User: What is the target?

Reply: It is the endoribonuclease YbeY from a candidate division WOR-3 bacterium, or possibly one domain of it. The binder is a 68-residue minibinder.

User: These are the sequences.

Target: MKIRVIEYGKVKLSPTFKKRIKNLLESLLRKENHRLEELNVIFTTDNRVKRINKTFLGKNKPTDVLSFNLDAVGEIYISVDTARKKAKEYGFDAEYEMARYCIHGLLHIIGYDHKDKSKASLMEKKEEEYLALWRNS

Starting binder: MRLKGELEFIYDPEDGSYYAAAELIEEKDENNPKKSPLIHITEDKNEALEALAKLGERLKKVIDKKLQ

Predicted starting complex, target first:
């Protein structure tokens, strides 16, 4: 199983952050006992995430994270611009916000959703668990 | 259940990006199909064409499996 952390466009991430994200997502997959052949995590701009969302999901709005999966290959597209804006707005660390988006996206790929109250509560609980792992890593 | 496989190649001149995509569409119900896309984004045309070919092989594999 291979996890790639990719900067696409004029996006720059610290090497330490990229290593931390890779380790976090490996731990998440192991703890959830889920197998992927490949996981590609693409950190990019608002414009590119908006384009993907419009073209392939028919939604005409910027979004923070998109996730896709076909034949044991997973993809997570993260808007670094959105993460930085929200971090500034709420006084959070931008890397924490980006980690939250990655956790959210990967949990969707695994099969978690928030379609009803019970499922939403479980997914939220899992997100907090892996965010705690991020904070202590 | 009706099953559709689609391959798509898109060049967007506004941001210089190529998108190669495969999509599986499962139509249990004609009003609520399940769509499972996979996308490769790059600024390199040749990389995009190679990705399209690889996505085609993955799509073939998934369709074979679902129609067993």
């Amino acid at each position: 199983m291979k996890i790639r952390v990719i900067e696409y466009g004029k996006v720059k991430l610290s090497p330490t952050f990229k290593k931390r994200i890779k380790n976090l997502l490996e731990s998440l997959l192991r703890k959830e006992n889920h197998r992927l052949e490949e996981l590609n995590v693409i950190f990019t701009t608002d414009n590119r995430v908006k384009r993907i969302n419009k073209t392939f999901l028919g939604k005409n709005k910027p979004t923070d994270v998109l996730s896709f999966n076909l034949d044991a290959v997973g993809e997570i597209y993260i808007s670094v611009d959105t993460a930085r804006k929200k971090a500034k707005e709420y006084g959070f660390d931008a890397e924490y916000e980006m980690a939250r988006y990655c956790i959210h996206g990967l949990l969707h790929i695994i099969g978690y959703d928030h379609k009803d109250k019970s499922k939403a509560s479980l997914m939220e609980k899992k997100e907090e668990e892996y965010l705690a792992l991020w904070r202590n890593s | 259940m009706r099953l559709k496989g689609e391959l798509e190649f898109i060049y967007d001149p506004e941001d210089g990006s190529y998108y190669a995509a495969a999509e599986l569409i499962e139509e249990k119900d004609e009003n609520n199909p399940k769509k499972s896309p996979l996308i490769h984004i790059t600024e390199d045309k040749n990389e995009a064409l190679e990705a399209l070919a690889k996505l085609g092989e993955r799509l073939k594999k998934v369709i074979d499996k679902k129609l067993q």

Where is the site?

Reply: It spans a target helix bearing R48, R51, I52 and F56, strands bearing Y8, F68, L70, V73, E75 and Y77, and loop residues including E37 and D71. All structures and outcomes here are computed predictions about the interface, not measurements.

User: Each variant is compared with its parent, the best design so far. Take binder edits P13K, H40F and E57K. H40 grazes target E75 and Y77; the others have no steady partner. Is predicted binding increased, decreased or unchanged?

Reply: Essentially unchanged, so the parent stays. F40 grazes the same residues, and neither lysine finds a lasting contact. Binder K61 adds a salt bridge to target E37 without evident benefit. These positions seem peripheral to the interface.

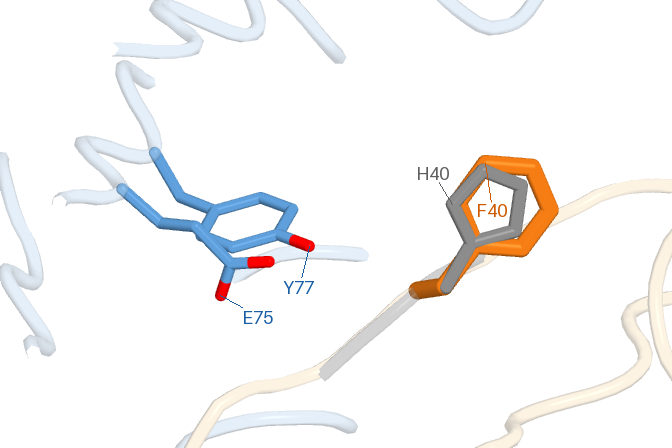
H40F beside target E75 and Y77, with the old side chain gray, the new one orange and target residues blue. The close-ups each come from a single predicted structure, whose polar contacts are dashed; the text goes by what most predictions agree on, which may be fewer bonds.

User: Can you tell me whether E14F, D15N and V62L improve or worsen binding? E14 forms a salt bridge with target R51, D15 has a backbone hydrogen bond to target R48, and V62 rests on target L70 and D71.

Reply: They are predicted to worsen it greatly, and no reliable complex emerges. Removing two negative charges near the target's arginines may be costly, but the larger leucine could also contribute.

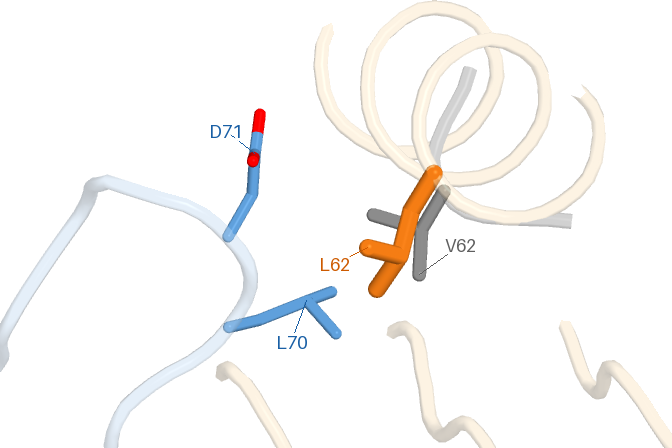
V62L with target L70 and D71.

User: True or false: D12G, L38R and I39L would boost affinity. D12 pairs with target R51, and L38 lies against target L70, V73 and E75. I39 touches target F56 and F68 and makes backbone hydrogen bonds to E75 and Y77.

Reply: False; predicted affinity falls sharply, with no dependable binding position. Glycine removes a salt bridge, arginine brings charge to a largely nonpolar patch, and leucine reshapes a central contact. Any of these could be responsible.

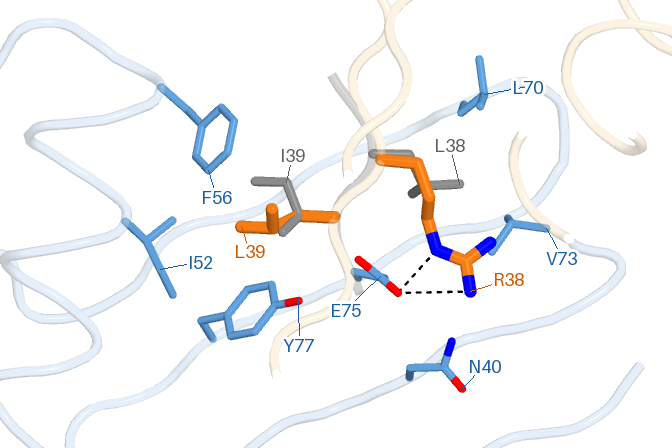
I39L and L38R near target F56, L70, V73, E75 and Y77.

User: If we swap in E8V, D12Q and I39V, does the binder hold on differently? Binder E8 only brushes target F56, while D12 and I39 have the contacts just described.

Reply: Yes, its modelled hold is far weaker, and its placement is uncertain. Glutamine lacks the charge to pair with target R51, and valine offers the aromatic rings less surface, though the effects cannot be separated.

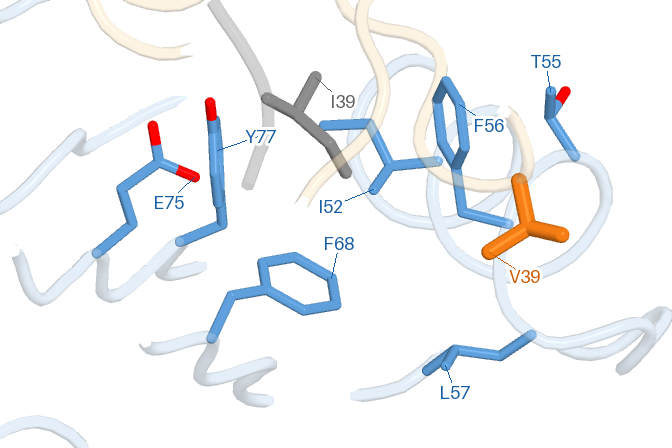
I39V laid onto the parent's pose, near target F56, F68, E75 and Y77.

User: Is a variant with A22K, L24K and K61Q expected to keep, gain or lose binding? A22 and L24 skim target L70, and K61 forms a salt bridge with target D71.

Reply: It is expected to lose a great deal, with no convincing complex. Lysines may be unwelcome beside the nonpolar target L70 or may disturb the binder's fold, and glutamine gives up the charge pair.

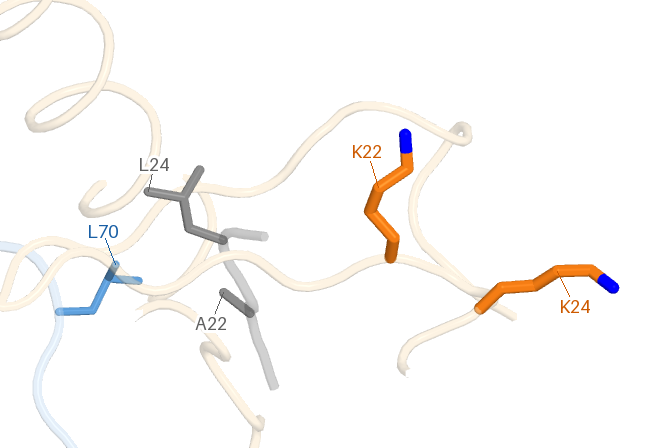
L24K and A22K laid onto the parent's pose, beside target L70.

User: True or false: A22R, T42G and K61Y would outperform the parent. A22 and K61 sit as before, and T42 lightly touches target Y8.

Reply: False; the variant is predicted to fall far short and cannot be placed reliably. It again combines a long, charged residue at binder position 22 with the loss of K61, so either is a suspect. Glycine may also loosen the strand.

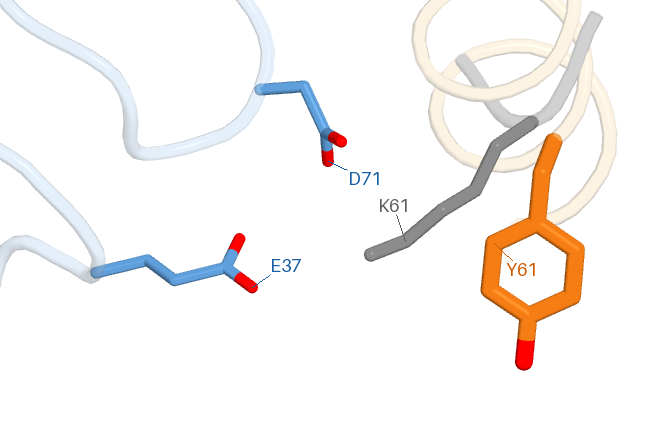
K61Y laid onto the parent's pose, near target E37 and D71.

User: How would you classify L24A, L38F and I39A: binding increased, decreased or unchanged? L24 is at the edge of target L70, L38 covers target L70 and V73, and I39 meets target F56 and F68.

Reply: Greatly decreased in the prediction, with no trustworthy arrangement of the chains. The alanines remove nonpolar bulk, while phenylalanine may fit poorly in leucine's place. No single edit can be blamed.

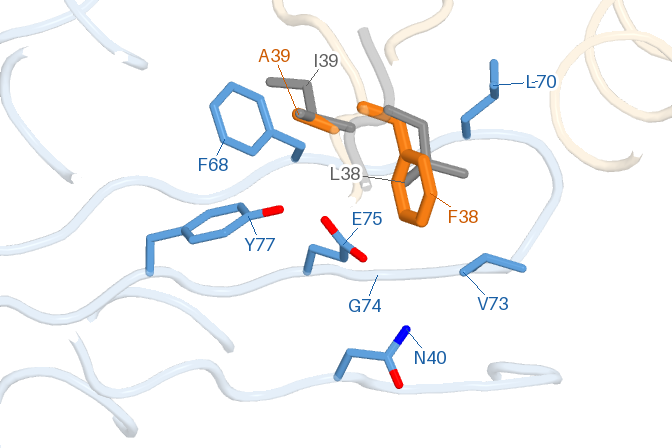
L38F and I39A near target F68, L70, V73, E75 and Y77.

User: Does Y19I alone improve or worsen binding? Binder Y19 lies across target R51, I52 and F56.

Reply: It worsens predicted binding. I19 reaches only target F56. Binder I41 picks up target I52, but binder E14, D15 and S17 lose their polar links to target R51, R48 and Y8, respectively. The broad ring probably both covers the helix and positions the neighboring loop.

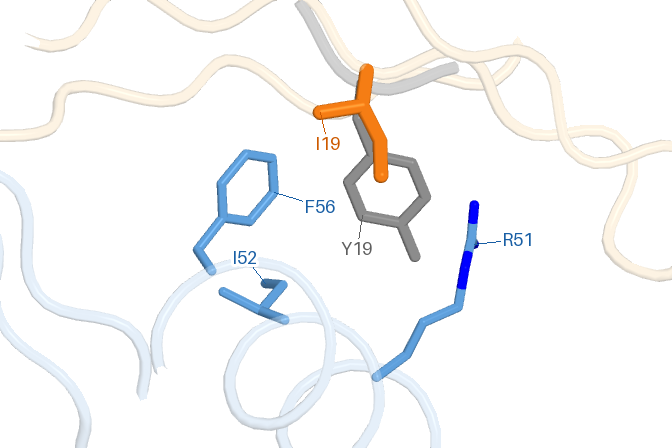
Y19I with target R51, I52 and F56.

User: True or false: I39S would raise affinity. I39 has its side chain against target F56 and F68, and backbone hydrogen bonds to target E75 and Y77.

Reply: False; computed affinity goes down. Serine keeps those backbone bonds and the F56 contact, and adds hydrogen bonds to E75 and Y77, but loses F68. Elsewhere, backbone bonds appear to target N69 and Y8, while binder E14 releases target R51 and binder V62 leaves target L70. Extra hydrogen bonds apparently cannot replace isoleucine's nonpolar packing.

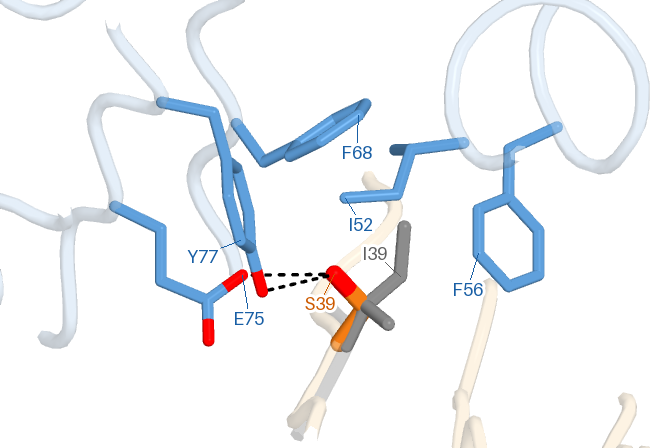
I39S among target I52, F56, F68, E75 and Y77.

User: With K28Y, D29S and R58Y, does the binder hold on differently? K28 and D29 have no steady target contact. R58 forms salt bridges with target E37, E38 and D71 and touches target V73.

Reply: Yes, it is predicted to hold on better, and this becomes the parent. Y58 hydrogen bonds to the backbone of target L70 and A72 and lies against L70 and V73. Binder L24 also settles onto target L70. Tyrosine plausibly suits a nonpolar patch edged by exposed backbone. Y28 and S29 make no lasting contact, but could help indirectly, so the credit belongs to the set.

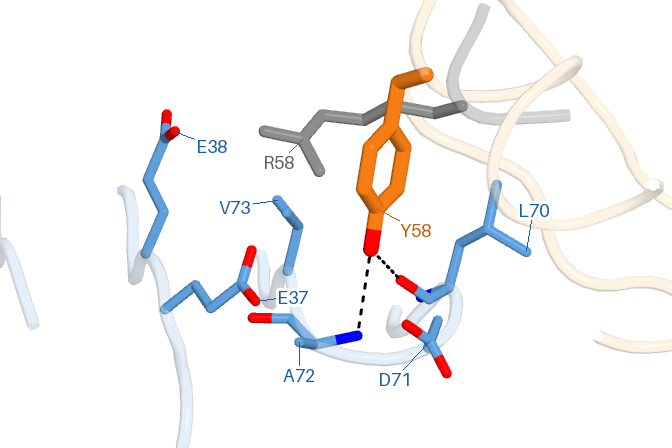
R58Y near target E37, E38, L70, D71, A72 and V73.

User: On that parent, should P37K keep, gain or lose binding? Binder P37 rests against target F68.

Reply: It is likely to gain, according to the prediction, and it is carried forward. K37 touches target F56 as well as F68 and forms a backbone-to-backbone hydrogen bond with target N69. Binder I10, L38 and I41 gain packing with target F56, N69 and Y77, respectively, though binder V62 leaves target L70. Unlike proline, lysine has a backbone NH and a long hydrocarbon stem, which may improve both strand pairing and aromatic contact.

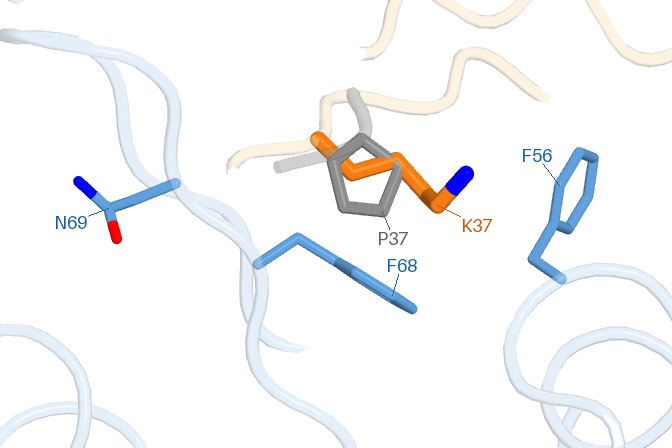
P37K with target F56, F68 and N69.

User: True or false: L38A would outperform this new parent. Binder L38 now contacts target N69, L70, V73 and E75.

Reply: False; it is predicted to underperform badly. Alanine retains only target L70. Binder L24 loses its packing there, and binder Y58 loses its bond to that residue's backbone. A new salt bridge from binder D15 to target R48 does not compensate. Leucine seems to fill this patch and support the contacts around it.

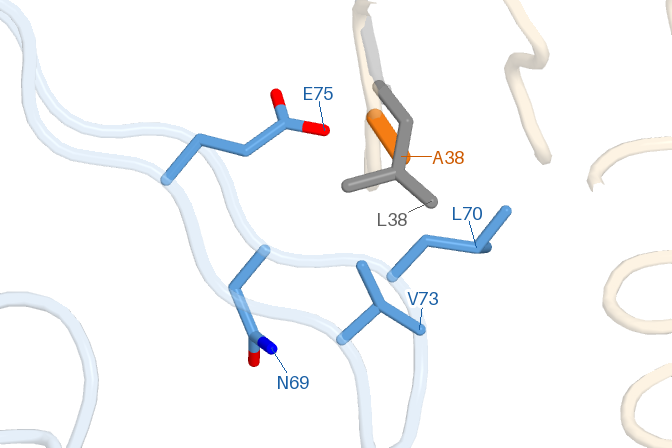
L38A with target N69, L70, V73 and E75.

User: Is binding increased, decreased or unchanged by L38T, T42K and K61I? L38 sits as just described, T42 brushes target Y8, and K61 now only grazes target E37.

Reply: Predicted binding is sharply decreased, and no credible complex forms. A smaller, more polar residue at binder position 38 could explain this, consistent with the alanine result, but the other edits may contribute.

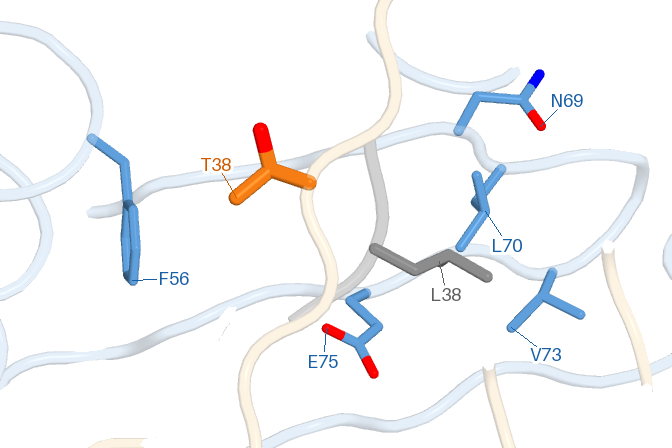
L38T near target N69, L70, V73 and E75.

User: Would S17F, K37S and V62W improve or worsen binding? S17 hydrogen bonds to target Y8, K37 meets target F56, F68 and N69, and V62 touches target D71.

Reply: They worsen it considerably in the model. F17 lies against target Y8 and R48 without the hydrogen bond, and W62 reaches target L70 and D71. S37 keeps the backbone bond to target N69 but loses both rings. Despite some gains elsewhere, binder I10, E14 and L24 lose their links to target F56, R51 and L70. The bulky additions may displace their neighbors, or serine may be too short.

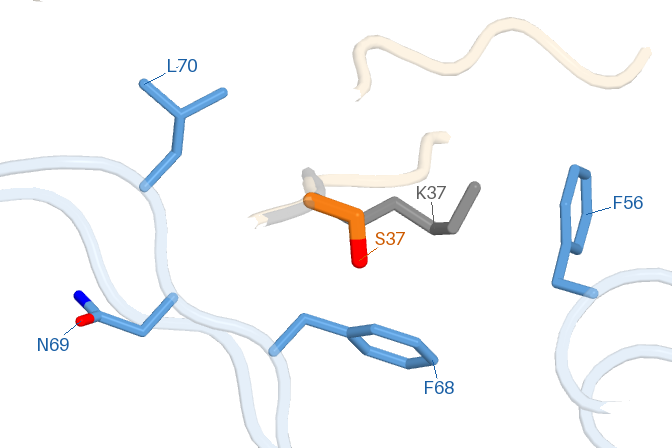
K37S near target F56, F68, N69 and L70.

User: True or false: K37M, T42S and Y58R would boost affinity. K37 and T42 sit as before, and Y58 engages target L70, A72 and V73.

Reply: False; predicted affinity stays about level, so the parent stays. M37 reproduces lysine's contacts, suggesting that shape matters more than charge there. S42 still brushes target Y8. R58 gives up tyrosine's hydrogen bonds and L70 packing, keeps target V73 and forms a salt bridge with target E37. Tyrosine thus looks replaceable in this combination, although opposing effects could be cancelling.

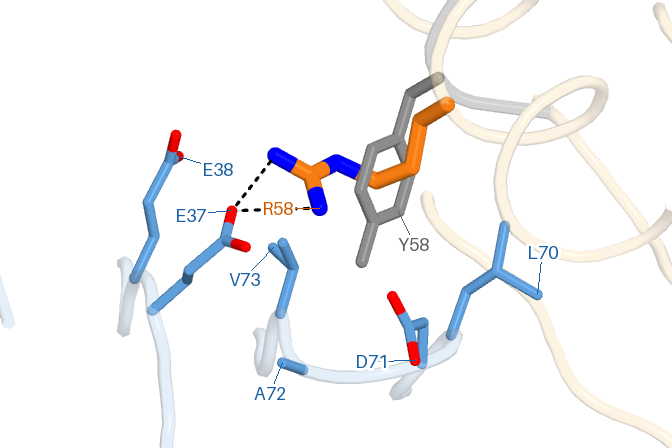
Y58R near target E37, E38, L70, D71, A72 and V73.

User: If we swap in L59F, does the hold change? Binder L59, in the helix, makes only glancing contact with target L70.

Reply: Yes, the predicted hold weakens greatly. F59 makes fuller contact with target L70, so the contacts do not explain the loss. The larger ring might strain the binder's own packing.

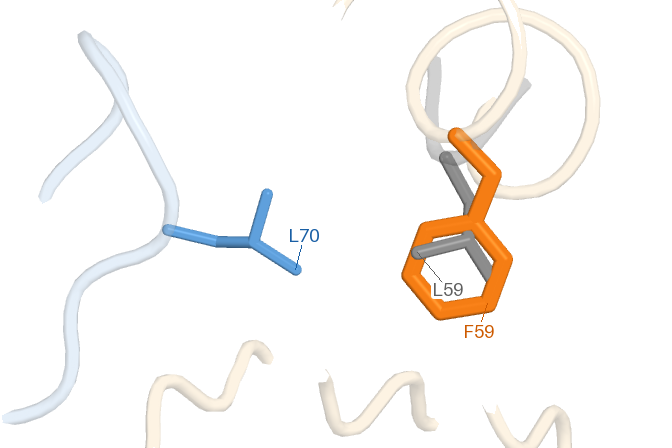
L59F beside target L70.

User: Which design is best overall?

Reply: The one carrying K28Y, D29S, P37K and R58Y. It is predicted to bind far better than the start, with a confidently modelled interface.

Final binder: MRLKGELEFIYDPEDGSYYAAAELIEEYSENNPKKSKLIHITEDKNEALEALAKLGEYLKKVIDKKLQ

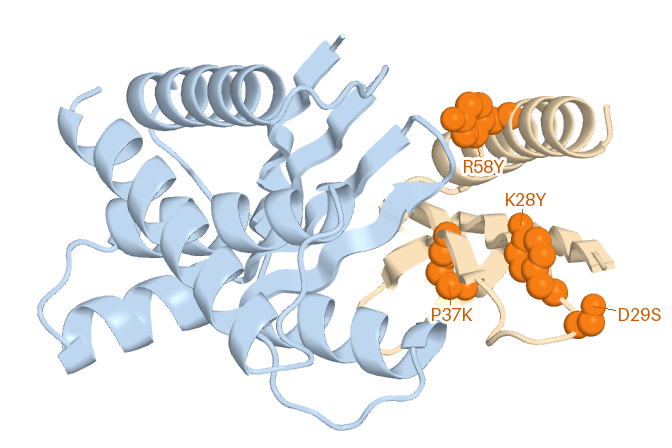
The whole final complex, with the target pale blue, the binder pale orange and side chains that differ from the start as orange spheres.

User: What does this target want from a binder?

Reply: The predictions favor a binder strand that combines backbone hydrogen bonds with nonpolar packing. Position 37 suits a long side chain, such as lysine or possibly methionine, over target F56 and F68. Position 38 favors leucine against target L70 and V73, and position 39 favors isoleucine against F56 and F68.

Around that core, the favored design has binder Y19, I10 and A21 on target F56, and I41 on target Y8 and Y77. Binder position 58 takes tyrosine, or arginine in one combination, beside target V73. At the rim, acidic binder D12, E14 and E43 face target R51 and R48, and binder K65 pairs with target D71.

The predictions argue against small side chains at binder positions 38 and 39, isoleucine at 19, proline at 37 and phenylalanine at 59. Removing the acids near target R51 or placing long, charged residues at binder position 22 also looks risky, though that evidence comes only from combined edits.